User: A cysteine near the end of a helix marks this site on a polymerase beta nucleotidyltransferase domain-containing protein from Chloroflexota. How does the starting antibody Fv meet it?

Target: MSSRLFAASEVVIADVKRELADYLSGRPEIVFAILYGSAAEGRPFHDVDVAVYVDESQWVGQDRYAYIFMLADALAQCIPYPVDVRLIKDAPLPFRYNISRGQPIFARDPAALADFLSRTSLSSIEDDMRAVLDCLQLG

Starting design: VH: EVKLVESGGGLVQPGGSLKLSCAASGITVSEYLMSWVRQTPEKRLEWVAYIFRGGRLTYYPDTVKGRFTISRDNAKNSLYLQMSSLRSEDTAMYYCARTSVNPFYGNYFAVWGAGTTVTVSS VL: DIQMTQSPSSLSASLGGKVTITCKASQDINNRLAWYQHKPGKGPRLLIQYASTLQPDIPSRFTGSGSGRDYSFSISNLEPEDIAIYYCLQYYTPSTFGGGTQLEIK

The predicted pose of the binder on its target:
Amino acid sequence: MSSRLFAASEVVIADVKRELADYLSGRPEIVFAILYGSAAEGRPFHDVDVAVYVDESQWVGQDRYAYIFMLADALAQCIPYPVDVRLIKDAPLPFRYNISRGQPIFARDPAALADFLSRTSLSSIEDDMRAVLDCLQLG
Amino acid sequence: EVKLVESGGGLVQPGGSLKLSCAASGITVSEYLMSWVRQTPEKRLEWVAYIFRGGRLTYYPDTVKGRFTISRDNAKNSLYLQMSSLRSEDTAMYYCARTSVNPFYGNYFAVWGAGTTVTVSS
Amino acid sequence: DIQMTQSPSSLSASLGGKVTITCKASQDINNRLAWYQHKPGKGPRLLIQYASTLQPDIPSRFTGSGSGRDYSFSISNLEPEDIAIYYCLQYYTPSTFGGGTQLEIK
Repeated sequence: MSSRLFAASEVVIADVKRELADYLSGRPEIVFAILYGSAAEGRPFHDVDVAVYVDESQWVGQDRYAYIFMLADALAQCIPYPVDVRLIKDAPLPFRYNISRGQPIFARDPAALADFLSRTSLSSIEDDMRAVLDCLQLG
Repeated sequence: EVKLVESGGGLVQPGGSLKLSCAASGITVSEYLMSWVRQTPEKRLEWVAYIFRGGRLTYYPDTVKGRFTISRDNAKNSLYLQMSSLRSEDTAMYYCARTSVNPFYGNYFAVWGAGTTVTVSS
Repeated sequence: DIQMTQSPSSLSASLGGKVTITCKASQDINNRLAWYQHKPGKGPRLLIQYASTLQPDIPSRFTGSGSGRDYSFSISNLEPEDIAIYYCLQYYTPSTFGGGTQLEIK
């Protein structure tokens, strides 16, 4: 894990989202992906945190740790920052709340994304859903 | 077996331009962070360009920024370095390399070609 | 930029002997250090990454050690094919190489 902090300018985050979306959208098992953590909040960051929702019916015989490692290694070829990858289905509820406050990278199935956000529903989630929908429209 | 073959070097006058090519086999260049590294006549090594997987993000040291452009052609599985406003200090052997890990957080050059020579003199 | 001071600039040693090359970084590089071998007419060859991790197919007579700012590289049981220029590379920040060490076998 790097000890260096990176600045999270709008240009940096836009580049990150574009490059990760280009790679991730080409993987049919990935239903949607969200940038979360410090980078997504526009704060200085040590790594780029990426959460992915995977359709396991398309996930042929994969060790989940090997998959996460492979994906993190591939994403590190796309951007000049360390990348940490998490499967949304493995995340405990507090962590899923953090993910839901992030910025969508892409959504192959926007309804699946919306369903994920509604299932973490607390009153604060309604405000987060409005922010997420605005980000998807900006695209 | 991964193989990187550079070409396009030669003799050029100061202020001139030259385009280097790197043909790859055994890897798909569009899947990796790729680089150009040069060795000066004094035997010093320095990186001169990086291009990320997406082909859109590129980086250069200040010594060549604005004069050199890295690019690739996915159909030909090839990497390029367009050099302009060449100076005598650009005289070097130029290598293309497959880079491991991010250049801002510790990249090392895992696989190298044999190089192509650029000489800038009057 | 992190500067790498590599010494000595040249070495001469006997077959079967041992040599040691050092690199000192201008600041802590957290073991993000690689060692390369460069022979005429070929591209550089990665020998060691992360200060001490030997690459596959590199003989164990090549070793690396160190931490912080101070790193060492050694070759034991020197062979004629070890004649080369050796370089360290820091990759904690945008990569910078040491000045190189020419090894000759007498």

Advisor: All structures and outcomes here are computed, not measured. CDR-H2 covers target Cys78, Ile79 and Pro80 and reaches the helix bearing Glu19 and Asp22. CDR-H3 and CDR-L3 touch the target's N-terminus. Numbering is sequential along each chain, and binder residues are marked VH or VL.

User: What comes of VH Leu33 to Asn, VH Tyr59 to Ser and VL Pro94 to Leu?

Advisor: The variant is a far poorer predicted binder, so the start remains the incumbent. VH Leu33 had a backbone hydrogen bond with target Gln77, VH Tyr59 rested against target Pro80, and VL Pro94 grazed target Arg4. No reliable pose emerges. Aromatic rings pair well with proline, so shrinking to serine may contribute.

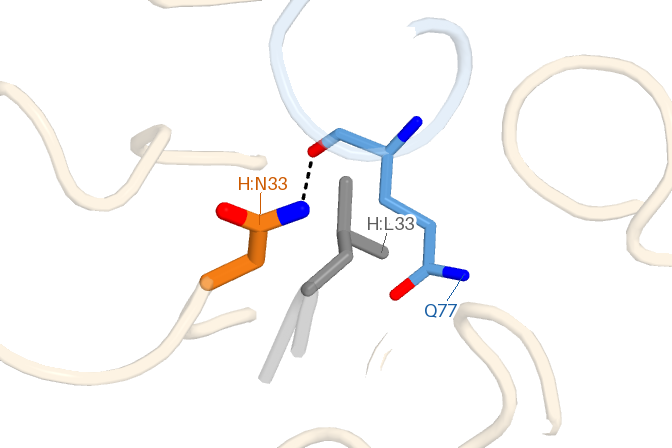
VH Leu33 to Asn is shown near target Gln77, with the old side chain gray, the new one orange and the target blue. Dashes in these pictures mark polar contacts in a single prediction; the text counts only contacts that most of the models share.

User: And VH Leu33 to Asn with VH Phe52 to Met and VH Arg56 to His?

Advisor: This is predicted to bind much more weakly. In CDR-H2, VH Phe52 covered target Cys78, Ile79 and Pro80, while VH Arg56 formed salt bridges with target Glu19 and Asp22. The new contacts are uncertain, but a shorter, mostly neutral histidine is unlikely to keep those bridges.

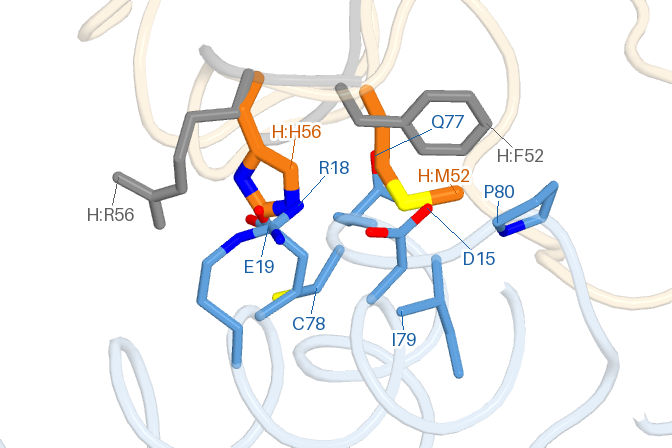
VH Phe52 to Met and VH Arg56 to His are overlaid on the earlier pose, near target Glu19, Cys78 and Pro80.

User: What about VH Tyr32 to Phe, VL Tyr92 to Phe and VL Pro94 to Val?

Advisor: The step is computed to be strongly unfavorable. VL Tyr92, in CDR-L3, hydrogen-bonded to target Ser3, whereas the other two only brushed target Gln77 and Arg4. Losing its hydroxyl may matter, though the variant has no dependable pose to confirm that.

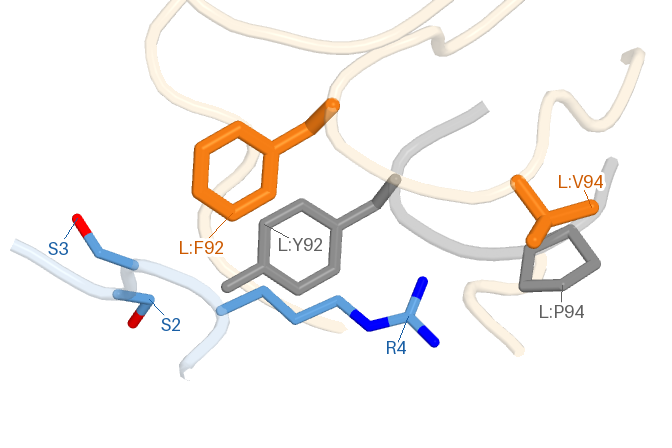
VL Tyr92 to Phe and VL Pro94 to Val appear beside target Ser2, Ser3 and Arg4.

User: How do VH Leu33 to Phe, VH Leu57 to Ile and VH Phe104 to Trp fare?

Advisor: They make a much poorer predicted binder. VH Leu57 lay against target Asp15, Glu19 and Ile79, VH Leu33 bonded to target Gln77, and VH Phe104 had no consistent partner. Altered branching or added bulk could spoil the fit, but the variant cannot be placed with confidence.

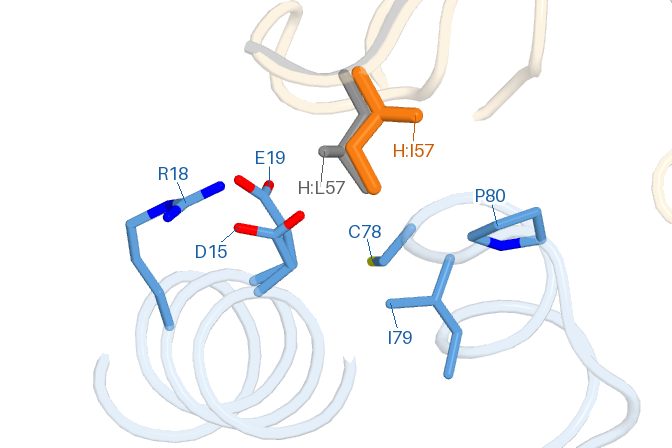
VH Leu57 to Ile is overlaid on the earlier pose, near target Asp15, Glu19 and Ile79.

User: Suppose the mutations are VH Tyr32 to His, VH Phe52 to Met and VH Arg56 to Lys.

Advisor: Binding is predicted to be far weaker, with no settled pose. Lysine keeps the charge facing target Glu19 and Asp22 but lacks arginine's broad hydrogen-bonding group. Methionine again removes the ring over target Pro80, while VH Tyr32 had little contact to lose. The CDR-H2 mutations are plausible causes, though neither is isolated.

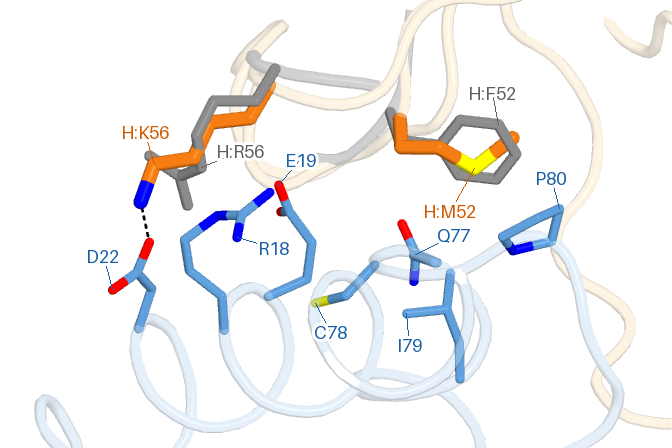
VH Phe52 to Met and VH Arg56 to Lys are shown with target Glu19, Asp22, Cys78 and Pro80.

User: What happens with VH Arg53 to Ile, VH Tyr105 to Trp and VL Thr93 to Phe?

Advisor: That combination is computed to be highly unfavorable. VH Arg53 leaned on target Tyr23 and Cys78 and bonded backbone to backbone with Gln77. VH Tyr105 met target Ser2 and Pro82, and VL Thr93 skimmed target Arg4. Isoleucine may lack the reach, or the larger rings may crowd, but the new arrangement is unresolved.

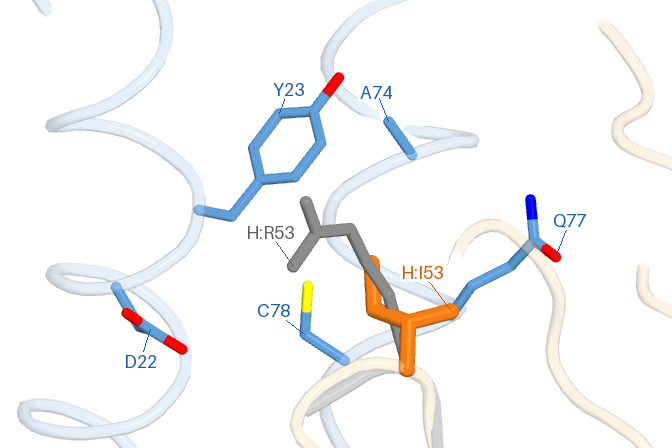
VH Arg53 to Ile is shown near target Tyr23, Gln77 and Cys78.

User: And VH Val101 to Thr, VH Pro103 to Arg and VH Tyr105 to Phe?

Advisor: This design is predicted to bind far more tightly and becomes the incumbent, carrying all three CDR-H3 mutations forward. VH Pro103 had no stable contact. The arginine lies against target Phe69 and Ala72, makes a salt bridge and a backbone hydrogen bond with Asp73, and pairs backbones with Val83. VH Thr101 sits against target Ala76 and Gln77, where valine only grazed Gln77. The ring at VH position 105 shifts from target Ser2 and Pro82 to Pro80, Tyr81 and Pro82.

Arginine supplies a positive charge and a backbone NH, both absent in proline, so it plausibly contributes much, although the mutations arrive together.

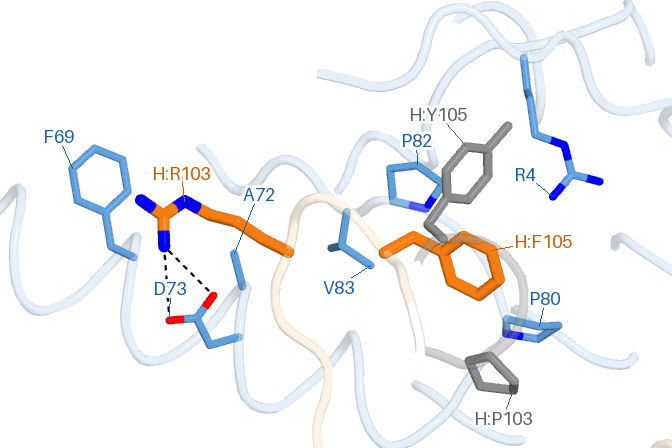
VH Pro103 to Arg and VH Tyr105 to Phe are shown near target Phe69, Asp73, Pro82 and Val83, with the old binder overlaid on the new pose.

User: What do VH Leu57 to Gly and VH Asn102 to Glu do?

Advisor: They give a far poorer predicted binder than the new incumbent, with no trustworthy pose. Glycine removes the side chain that met target Asp15, Glu19 and Ile79. VH Asn102 lightly touched target Asp73 and Ala76, so a glutamate there might be repelled by the aspartate.

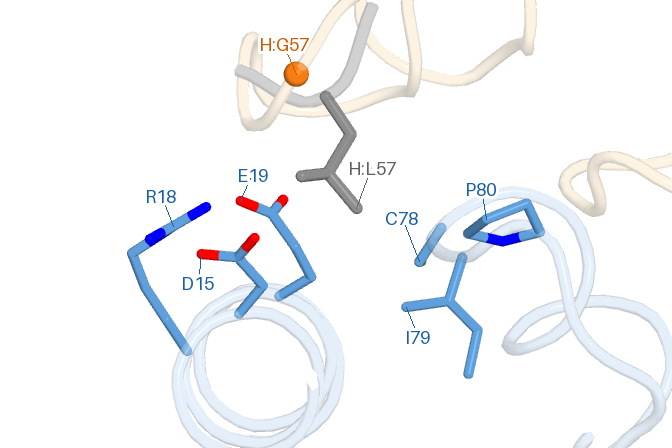
VH Leu57 to Gly is overlaid on the earlier pose, beside target Asp15, Glu19 and Ile79.

User: How about VH Thr101 to Ile, VH Arg103 to Pro and VH Phe105 to Ser?

Advisor: Predicted binding weakens sharply. The new contacts cannot be read reliably, but proline cannot keep the salt bridge to target Asp73, serine offers no ring to target Pro80 and Pro82, and isoleucine puts a larger, nonpolar group by target Gln77. Any of these could contribute.

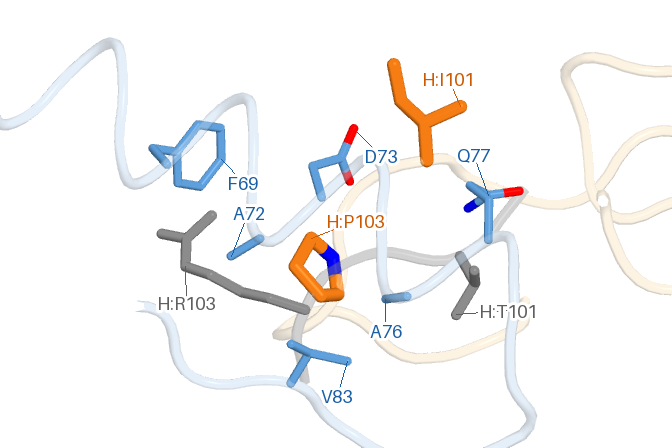
VH Arg103 to Pro and VH Thr101 to Ile appear with target Asp73, Ala76, Gln77 and Val83.

User: What follows from VH Tyr59 to Phe, VH Thr99 to Asn and VL Tyr92 to Arg?

Advisor: The step is computed to be very unfavorable and leaves the pose in doubt. VH Tyr59 contacted target Pro80, VL Tyr92 bonded to target Ser3, and VH Thr99 had no lasting contact. The new arginine might lose that bond and repel target Arg4.

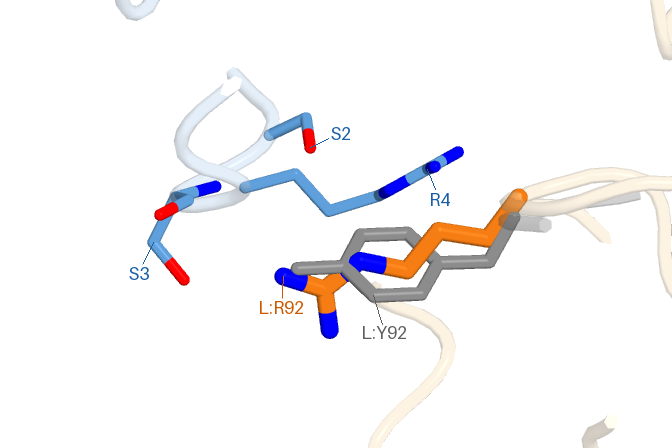
VL Tyr92 to Arg is overlaid on the earlier pose, near target Ser2, Ser3 and Arg4.

User: And VH Gly54 to Arg with VL Tyr92 to Asn?

Advisor: The pair is predicted to bind much more weakly. VH Gly54 just reached target Glu19 and Asp22, which might seem to invite arginine, yet no convincing pose results. CDR-H2 may need glycine's small size or flexibility, or asparagine may fall short of target Ser3.

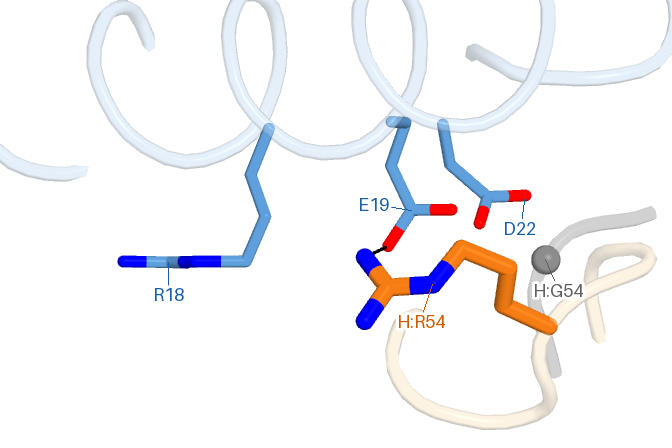
VH Gly54 to Arg is shown beside target Arg18, Glu19 and Asp22.

User: What about VH Arg103 to Met with VL Tyr92 to His?

Advisor: It is a much poorer predicted binder, and its placement is uncertain. Methionine could still lie along target Phe69 and Ala72 but cannot form a salt bridge with Asp73. Histidine may also disturb the bond to target Ser3, so the lost charge cannot take sole blame.

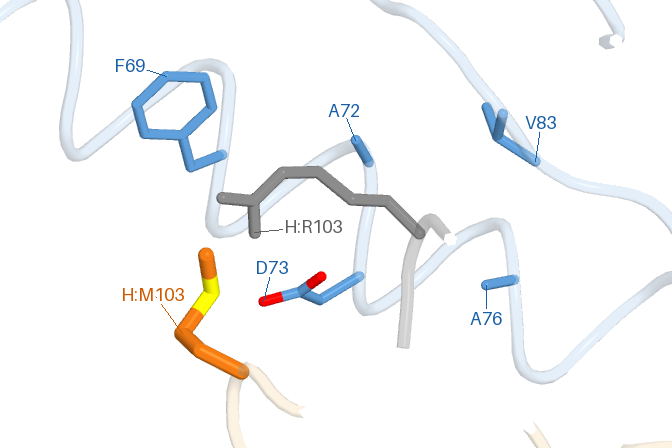
VH Arg103 to Met is overlaid on the earlier pose, near target Phe69, Ala72 and Asp73.

User: How do VH Arg56 to His and VH Phe104 to Tyr compare?

Advisor: They are computed to be strongly unfavorable. VH Arg56 paired with target Glu19 and Asp22, and in the incumbent VH Phe104 touches target Met1. Without a reliable pose, lost salt bridges remain an inference, though every variant replacing this arginine fares badly.

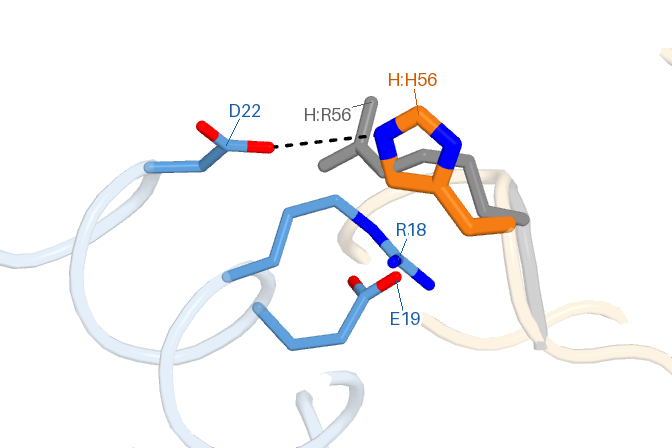
VH Arg56 to His is shown with target Arg18, Glu19 and Asp22.

User: And VH Phe52 to Tyr with VH Phe105 to Tyr?

Advisor: This is a better predicted binder and becomes the incumbent. VH Tyr52 covers target Cys78, Ile79 and Pro80 as phenylalanine did. VH Tyr105 keeps target Pro80 and Pro82 but loses Tyr81, while VH Arg103 gains close contact with target Asp73. Both rings survive, and neither new hydroxyl shows a hydrogen bond to the target, so the contacts do not clearly explain the gain.

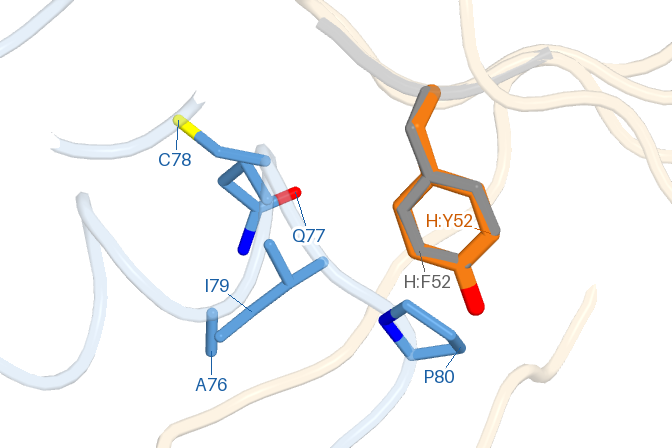
VH Phe52 to Tyr is shown beside target Cys78, Ile79 and Pro80.

User: Which design is best overall?

Advisor: That incumbent is, and it is predicted to bind far more tightly than the start. It carries VH Phe52 to Tyr, VH Val101 to Thr and VH Pro103 to Arg, with VH Tyr105 restored.

Final design: VH: EVKLVESGGGLVQPGGSLKLSCAASGITVSEYLMSWVRQTPEKRLEWVAYIYRGGRLTYYPDTVKGRFTISRDNAKNSLYLQMSSLRSEDTAMYYCARTSTNRFYGNYFAVWGAGTTVTVSS VL: DIQMTQSPSSLSASLGGKVTITCKASQDINNRLAWYQHKPGKGPRLLIQYASTLQPDIPSRFTGSGSGRDYSFSISNLEPEDIAIYYCLQYYTPSTFGGGTQLEIK

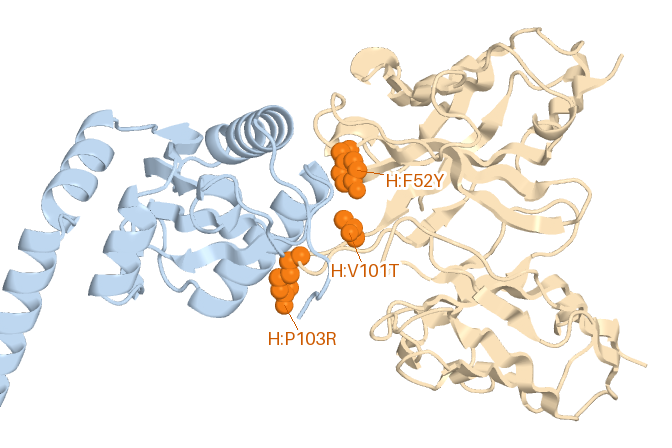
The whole final complex shows the target in pale blue, the binder in pale orange and side chains that differ from the start as orange spheres.

User: What does this target want from a binder?

Advisor: The predictions favor aromatic rings at VH positions 52, 59 and 105 around the target's stretch from Cys78 to Pro82. Arginines meet the acidic patches, VH Arg56 at target Glu19 and Asp22 and VH Arg103 at target Asp73. VH Arg53 and the small, polar VH Thr101 engage target Gln77, VH Leu57 supplies nonpolar bulk against target Ile79, and VL Tyr92 hydrogen-bonds to target Ser3 and Arg4.

They disfavor designs that remove those rings or arginines, replace VH Leu57 or VL Tyr92, put bulk at VH Gly54, or bring an acid near target Asp73. Because every step combines mutations, the preference at any single position remains an inference.